Student: The target is U6 snRNA-associated Sm-like protein LSm8.

Target sequence: MSNLGNYIEKKVVVLTLDSRMLVGKLESFDQLTNLVLSNTLERVIRTPDDPEDSETVPLGLYIVRGDNVCLVGLVDESIENEIDWSKVRGATIGTTKHS

Starting minibinder: SEIERLVREVEEKFPPKSEEERWAVIGIRRARSRAAAIEIARERLAMLEAIASPEVAPSLSPEFREMVREMVEFMRRVLDRLQ

Structure prediction before any mutation:
Amino acid sequence: MSNLGNYIEKKVVVLTLDSRMLVGKLESFDQLTNLVLSNTLERVIRTPDDPEDSETVPLGLYIVRGDNVCLVGLVDESIENEIDWSKVRGATIGTTKHS
Amino acid sequence: SEIERLVREVEEKFPPKSEEERWAVIGIRRARSRAAAIEIARERLAMLEAIASPEVAPSLSPEFREMVREMVEFMRRVLDRLQ
Repeated sequence: MSNLGNYIEKKVVVLTLDSRMLVGKLESFDQLTNLVLSNTLERVIRTPDDPEDSETVPLGLYIVRGDNVCLVGLVDESIENEIDWSKVRGATIGTTKHS
Repeated sequence: SEIERLVREVEEKFPPKSEEERWAVIGIRRARSRAAAIEIARERLAMLEAIASPEVAPSLSPEFREMVREMVEFMRRVLDRLQ
């Protein structure tokens, strides 16, 4: 949110300007909002009409450039770990493929 | 640019409530065409709606969950204006 210091050492979701969802522990940040995440997972979310399931890609130690950061927010690790991410889908929004 | 003007008009009618909402449109303002801007907005809206879904939203802190809802509404308005 407005104070990344409160998020240090906590599990966060980062949404990027190139439409990626990253989940990891916030290790550090700077005043340009460059983020260092550890144990980072990318949640690849498919649309409902995509024949492929949504997936999770491990990225390990990952640096998010500040000019690519859209949102950062805290997640509840116990609830987040219980989600079946293969079944999570994005909304269908006027795609040429389906409509 | 035309895109920057359109985004500014949306911001004036529906003021963003957070810095995060302002950041959501940054890449759209840099788009080389209206069609590219629409595609970027659609991709972001789809991701935000997945995060706002009943499957995912409970894992977010209450503050973050509300911000995501506001972002969905804001991005819908931006997309409507671009189209």

All structures and binding outcomes here are computed predictions, not measurements.

Say we put Ile51Leu into the binder. Gain, loss, or no real change in binding?

Tutor: A large predicted gain, making this the baseline. On helix 3, Ile51 rests against target Leu15 and Met21. Leucine keeps both and adds Val13, so branching farther from the backbone probably suits this hydrophobic patch. Binder Glu43 also gains a hydrogen bond to target Ser19.

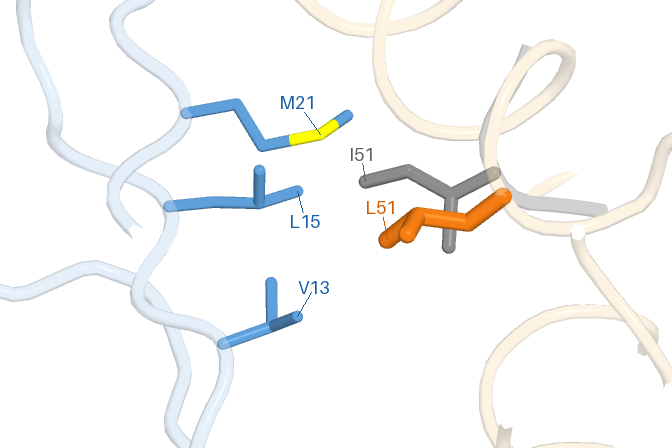
Ile51Leu, with the old side chain gray, the new one orange, and target Val13, Leu15 and Met21 blue. Only one of the repeated predictions is pictured each time, with dashes for its possible hydrogen bonds; the description keeps to bonds found in a majority of the models.

Student: Would the Glu43His variant bind more weakly than the baseline, or more strongly?

Tutor: Probably neither; the predictions are roughly equal, so the baseline stays. This helix 3 position trades its hydrogen bond with target Ser19 for simple packing, suggesting the bond is dispensable.

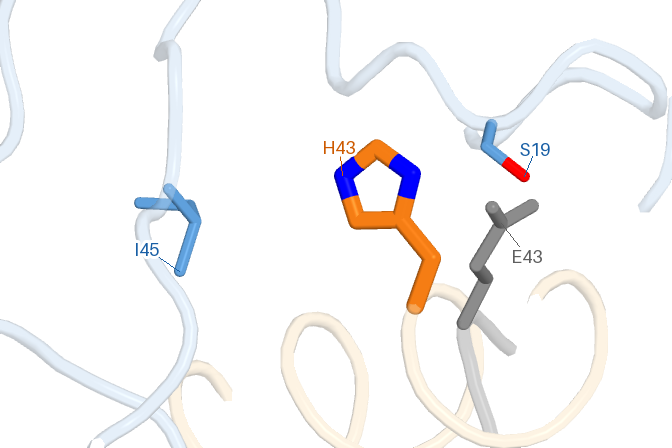
Glu43His beside target Ser19 and Ile45.

Student: What's the verdict on Ala50Ile with Phe64Ser?

Tutor: Favourable: predicted binding improves, and both swaps join the baseline. On helix 3, Ala50 meets target Ile45, while the larger isoleucine also reaches Met21 and Gly90. On helix 4, Ser64 gives up the ring's contacts with target Val13 and Leu71, stays against Gly73 and hydrogen-bonds to the Leu74 backbone. Neither swap can take sole credit.

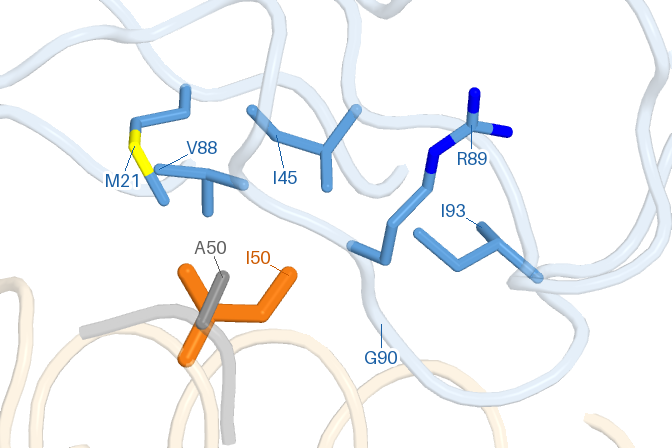
Ala50Ile among target Met21, Ile45 and Gly90.

Student: Describe the binding consequence of Glu43Gln plus Leu60Tyr.

Tutor: Decline, as modelled. Gln43 loses glutamate's current contact with target Gly94. In the binder's loop, Tyr60 settles against target Val13 and Val75, which leucine only grazes, while binder Met47 loses target Arg20. These contacts don't clearly explain the decline.

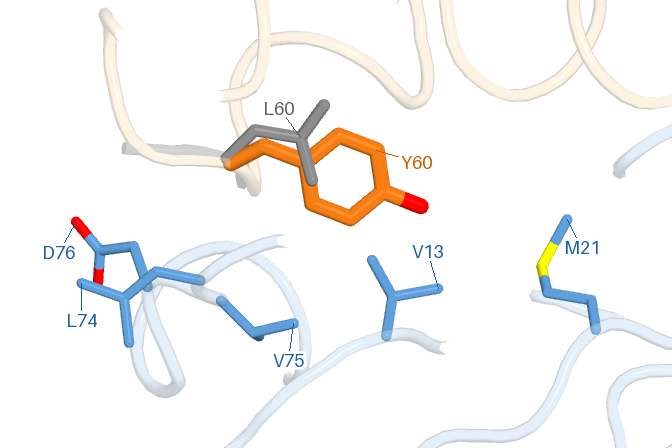
Leu60Tyr near target Val13, Leu74 and Val75.

Student: Assume Met71Val is introduced. Is binding predicted to drop?

Tutor: No, it's predicted to stay level, and the baseline stands. Binder Met71, on helix 4, lies against the target's Leu71, which the shorter valine hardly reaches. Binder Val68 picks up that leucine, perhaps compensating.

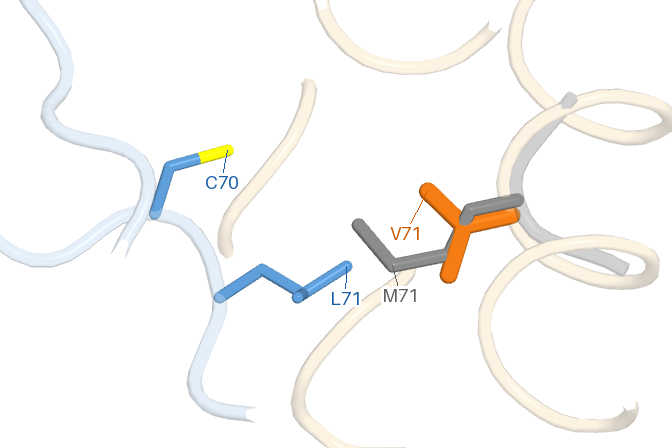
Binder Met71Val opposite target Cys70 and Leu71.

Student: Might the Met71Leu variant be expected to bind more poorly?

Tutor: No; predicted binding is similar, so methionine stays. Leucine offers a comparable hydrophobic side chain and preserves the contact with target Leu71.

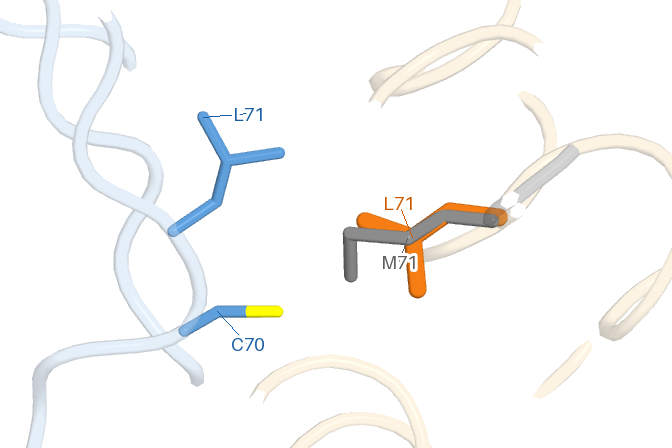
Binder Met71Leu beside target Cys70 and Leu71.

Student: Say we engineer in Ile50Tyr and Met71Trp. Gain, loss, or no real change?

Tutor: A large predicted loss. In the baseline, Ile50 touches target Met21, Ile45 and Gly90, and binder Met71 touches target Leu71. The variant can't be placed reliably, so its contacts are unknown. Either new ring might crowd the interface.

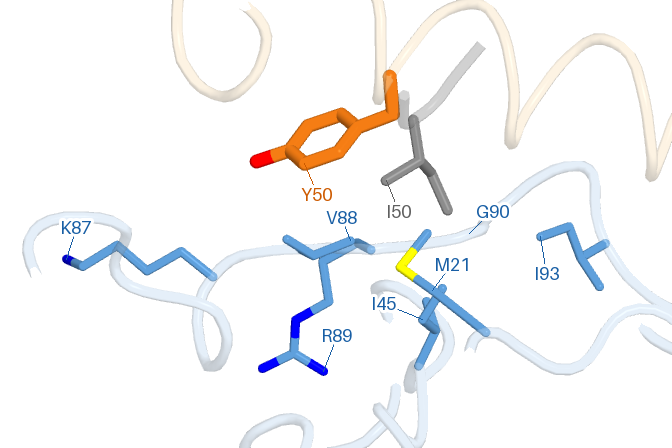
Ile50Tyr with target Met21, Ile45 and Gly90.

Student: Would a variant with Arg44Leu, Met47Asp and Ser64Lys bind more weakly or more strongly?

Tutor: Much more weakly, by prediction. On helix 3, Leu44 loses arginine's hydrogen bond to the target's Leu17 backbone. Binder Met47 spans target Leu15, Ser19, Arg20, Met21 and Ile93, but aspartate keeps only Leu15, placing a charge against a hydrophobic side chain. Lys64 bonds to the backbone of target Val72 instead of Leu74, and binder Ser61 loses its own backbone bond to Leu74. Any of these could contribute.

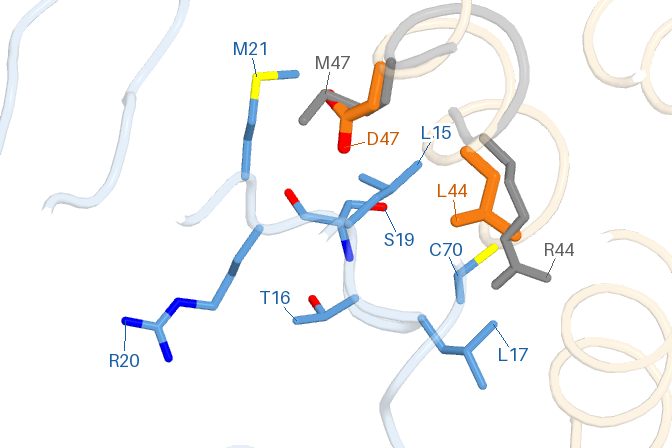
Met47Asp and Arg44Leu near target Leu15, Leu17, Ser19 and Met21.

Student: What's the verdict on Glu43Tyr, Ala46Met and Leu51Trp together?

Tutor: Unfavourable, with far weaker predicted binding. Along helix 3, Tyr43 leaves target Gly94 and only brushes Ser19, while Met46 adds target Gly90 to alanine's Ile93 contact. Trp51 keeps target Met21 and trades Leu71 for Val13. Tryptophan may be too bulky where leucine fits, though this variant doesn't isolate it.

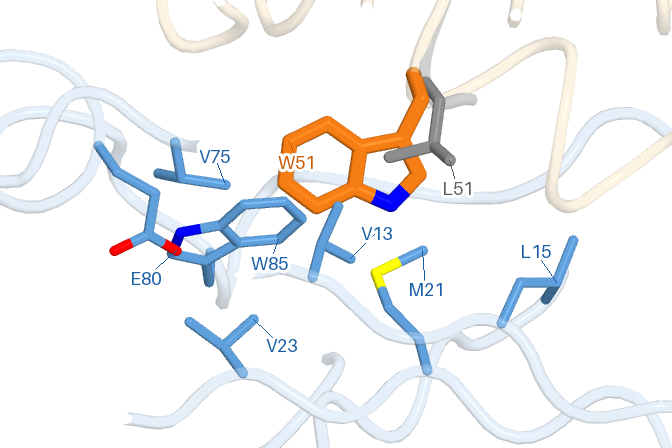
Leu51Trp among target Val13, Leu15 and Met21.

Student: What does Ser64Tyr do to binding?

Tutor: Decline, and the predicted fall is steep. Tyrosine keeps target Gly73 and adds Val13, Leu71 and Val72, yet forfeits serine's hydrogen bond to the Leu74 backbone. A small hydroxyl-bearing side chain close to that strand seems worth more than broad aromatic contact.

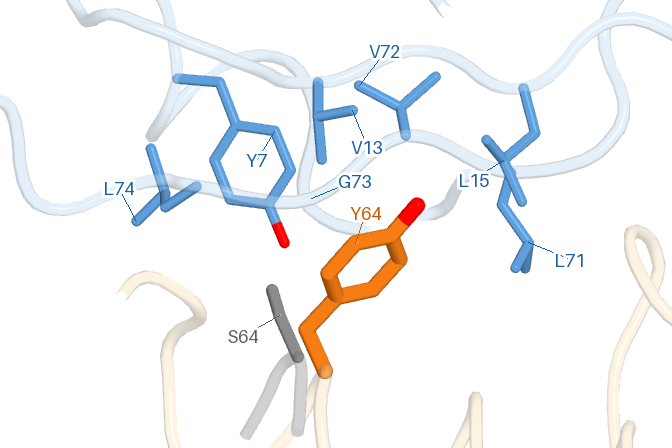
Ser64Tyr beside target Val13, Leu71, Val72, Gly73 and Leu74.

Student: Assume Ser64Trp is introduced. Is binding predicted to drop?

Tutor: Yes, it's predicted to drop sharply. Tryptophan hydrogen-bonds to target Tyr7 and covers Leu71, Val72 and Gly73, but binder positions 61 and 64 both lose their bonds to the target's Leu74 backbone. The ring plausibly holds the binder's loop away from the strand.

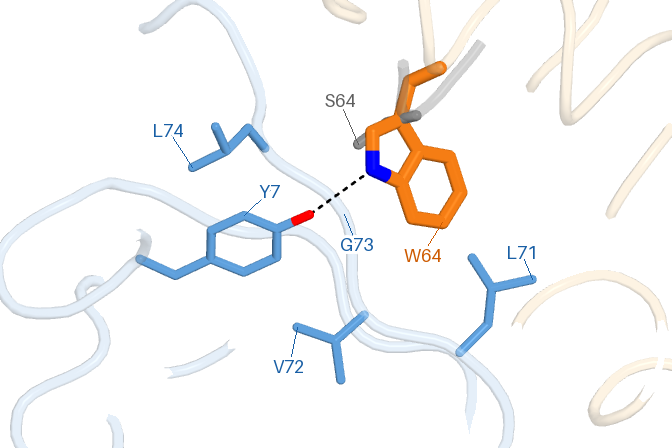
Ser64Trp with target Tyr7, Leu71, Val72, Gly73 and Leu74.

Student: Might Leu48Trp with Ser64Gln be expected to bind more poorly?

Tutor: Yes, much poorer binding is expected. The swaps replace Leu48, on helix 3 against target Leu15, and the serine that bonds to target Leu74. Both add bulk, but with no trustworthy bound arrangement, crowding is only a guess.

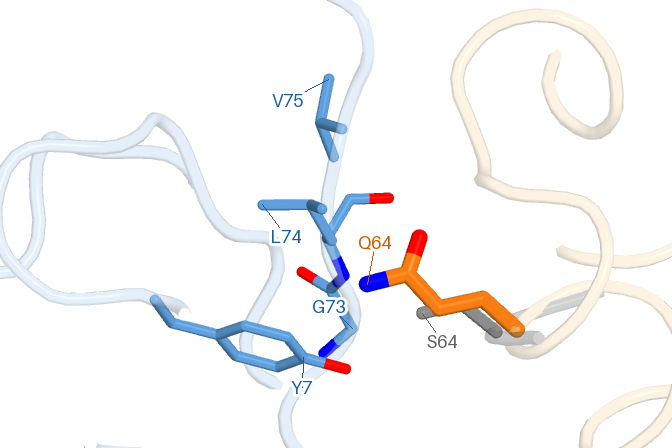
Ser64Gln, with the variant laid onto the baseline's pose, near target Tyr7, Gly73 and Leu74.

Student: Say we combine Ala24Val, Arg44Val and Ile50Phe. Gain, loss, or no real change?

Tutor: No real change is predicted, so none is kept. Position 24, on helix 2, remains at the fringe of the interface. Val44 retains target Cys70 but loses Leu17, hydrogen bond included. Phe50 keeps isoleucine's partners and adds target Trp85 and Val88. Gains and losses may cancel.

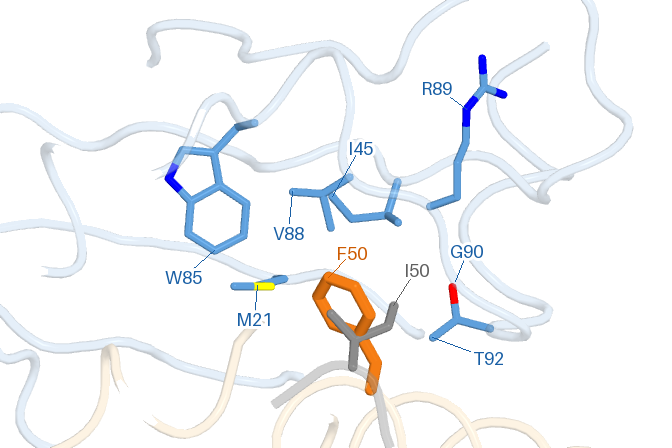
Ile50Phe among target Met21, Ile45, Trp85, Val88 and Gly90.

Student: Would Leu48Ile plus Ile50Thr bind more weakly than the baseline, or more strongly?

Tutor: Probably neither; they're modelled as roughly equal, and the baseline holds. Ile48 loosens the contact with target Leu15, and Thr50 keeps target Met21 while losing Ile45 and Gly90. Binder Trp23 gains target Thr33, Val69 and Cys70, which might offset that.

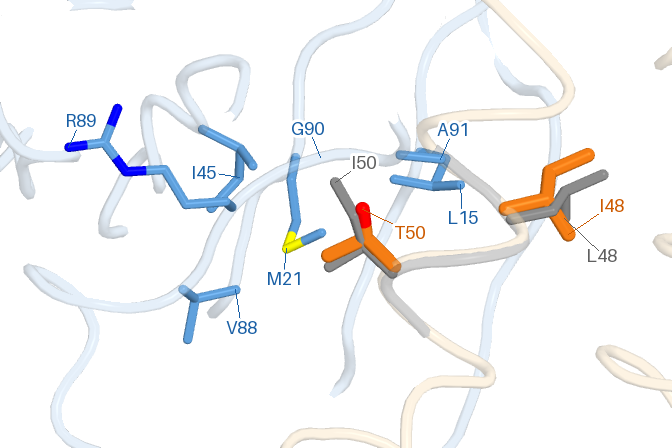
Ile50Thr and Leu48Ile near target Leu15, Met21 and Ile45.

Student: What's the verdict on Glu43Val, Arg44Pro and Pro58Lys?

Tutor: Unfavourable, with weaker predicted binding. Val43 shifts from target Gly94 to Ser19, and Lys58, in the loop, meets target Ile79 more fully than proline does. Pro44 loses the bond to target Leu17 and only skims it and Cys70. Proline also tends to disrupt helices, making it a plausible but unproven cause.

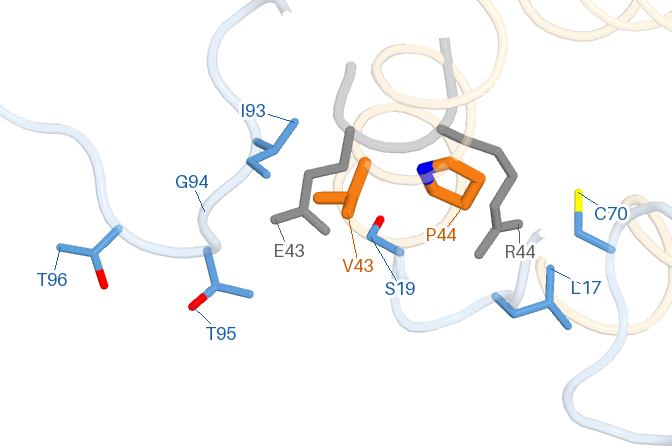
Glu43Val and Arg44Pro beside target Leu17, Ser19, Cys70 and Gly94.

Student: Give me a verdict on the effect of Ile50Glu.

Tutor: Decline, predicted to be large. Glutamate keeps target Ile45 but loses Met21 and Gly90, and binder Arg44 loses its bond to target Leu17. A carboxylate probably pays too much to shed water in this largely nonpolar spot.

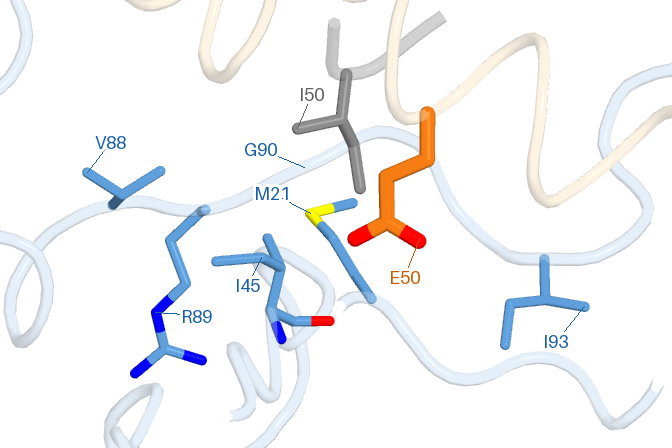
Ile50Glu with target Met21, Ile45 and Gly90.

Student: Assume Trp23Arg, Glu43Lys and Met71Ala are introduced. Is binding predicted to drop?

Tutor: No, it's predicted to rise, and all three enter the baseline. On helix 2, Trp23 leans on target Leu17 and Asp67. Arginine instead meets Met1 and Cys70, and hydrogen-bonds to Thr33 and the backbones of Gly66 and Val69, as suits a long side chain rich in donors. Lys43 moves from target Gly94 to Ile93. Ala71 lets go of target Leu71, which binder Val68 picks up. Arginine's bonds may explain the gain, but no variant tests it alone.

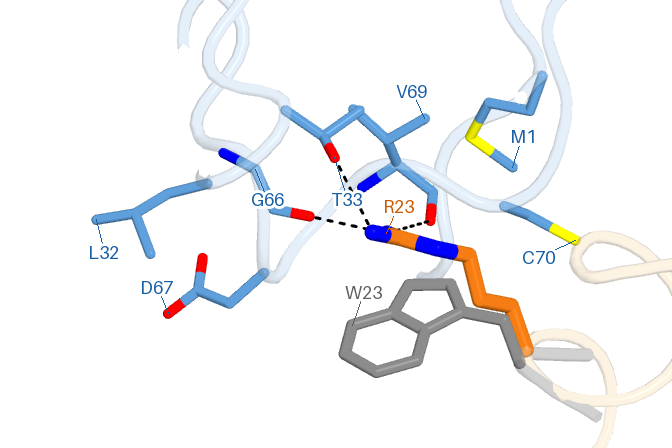
Trp23Arg among target Met1, Thr33, Gly66, Val69 and Cys70.

Student: Which design comes out best overall?

Tutor: That one, which is predicted to bind far better than the start. It carries Trp23Arg, Glu43Lys, Ala50Ile, Ile51Leu, Phe64Ser and Met71Ala.

Final sequence: SEIERLVREVEEKFPPKSEEERRAVIGIRRARSRAAAIEIARKRLAMLEILASPEVAPSLSPESREMVREAVEFMRRVLDRLQ

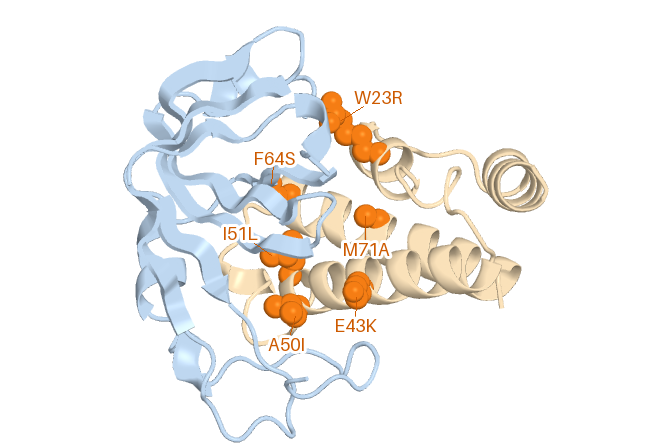
The final complex, with the target pale blue, the binder pale orange, and side chains that differ from the start as orange spheres.

Student: What does this target want from a binder?

Tutor: The predictions favour a hydrophobic face on helix 3, with Met47, Leu48, Ile50 and Leu51 covering target Leu15, Met21 and Ile45. Leucine clearly beats isoleucine at 51. Position 50 tolerates phenylalanine or threonine alongside other swaps, but glutamate fares badly.

They also favour hydrogen bonds to the target's backbone: binder Ser59 to Asp76, Ser61 and Ser64 to Leu74, Arg44 to Leu17, and Arg23 to Gly66 and Val69. Position 64 is best kept small and polar, avoiding tyrosine and tryptophan despite their extra contacts.

Binder positions 43 and 71 look more forgiving, with histidine accepted at 43 and valine or leucine at 71. Be wary of proline at 44, aspartate at 47, tyrosine at 50 or 60, and tryptophan at 48, 51 or 71, though each appears only in combination, so its share of the predicted loss is uncertain.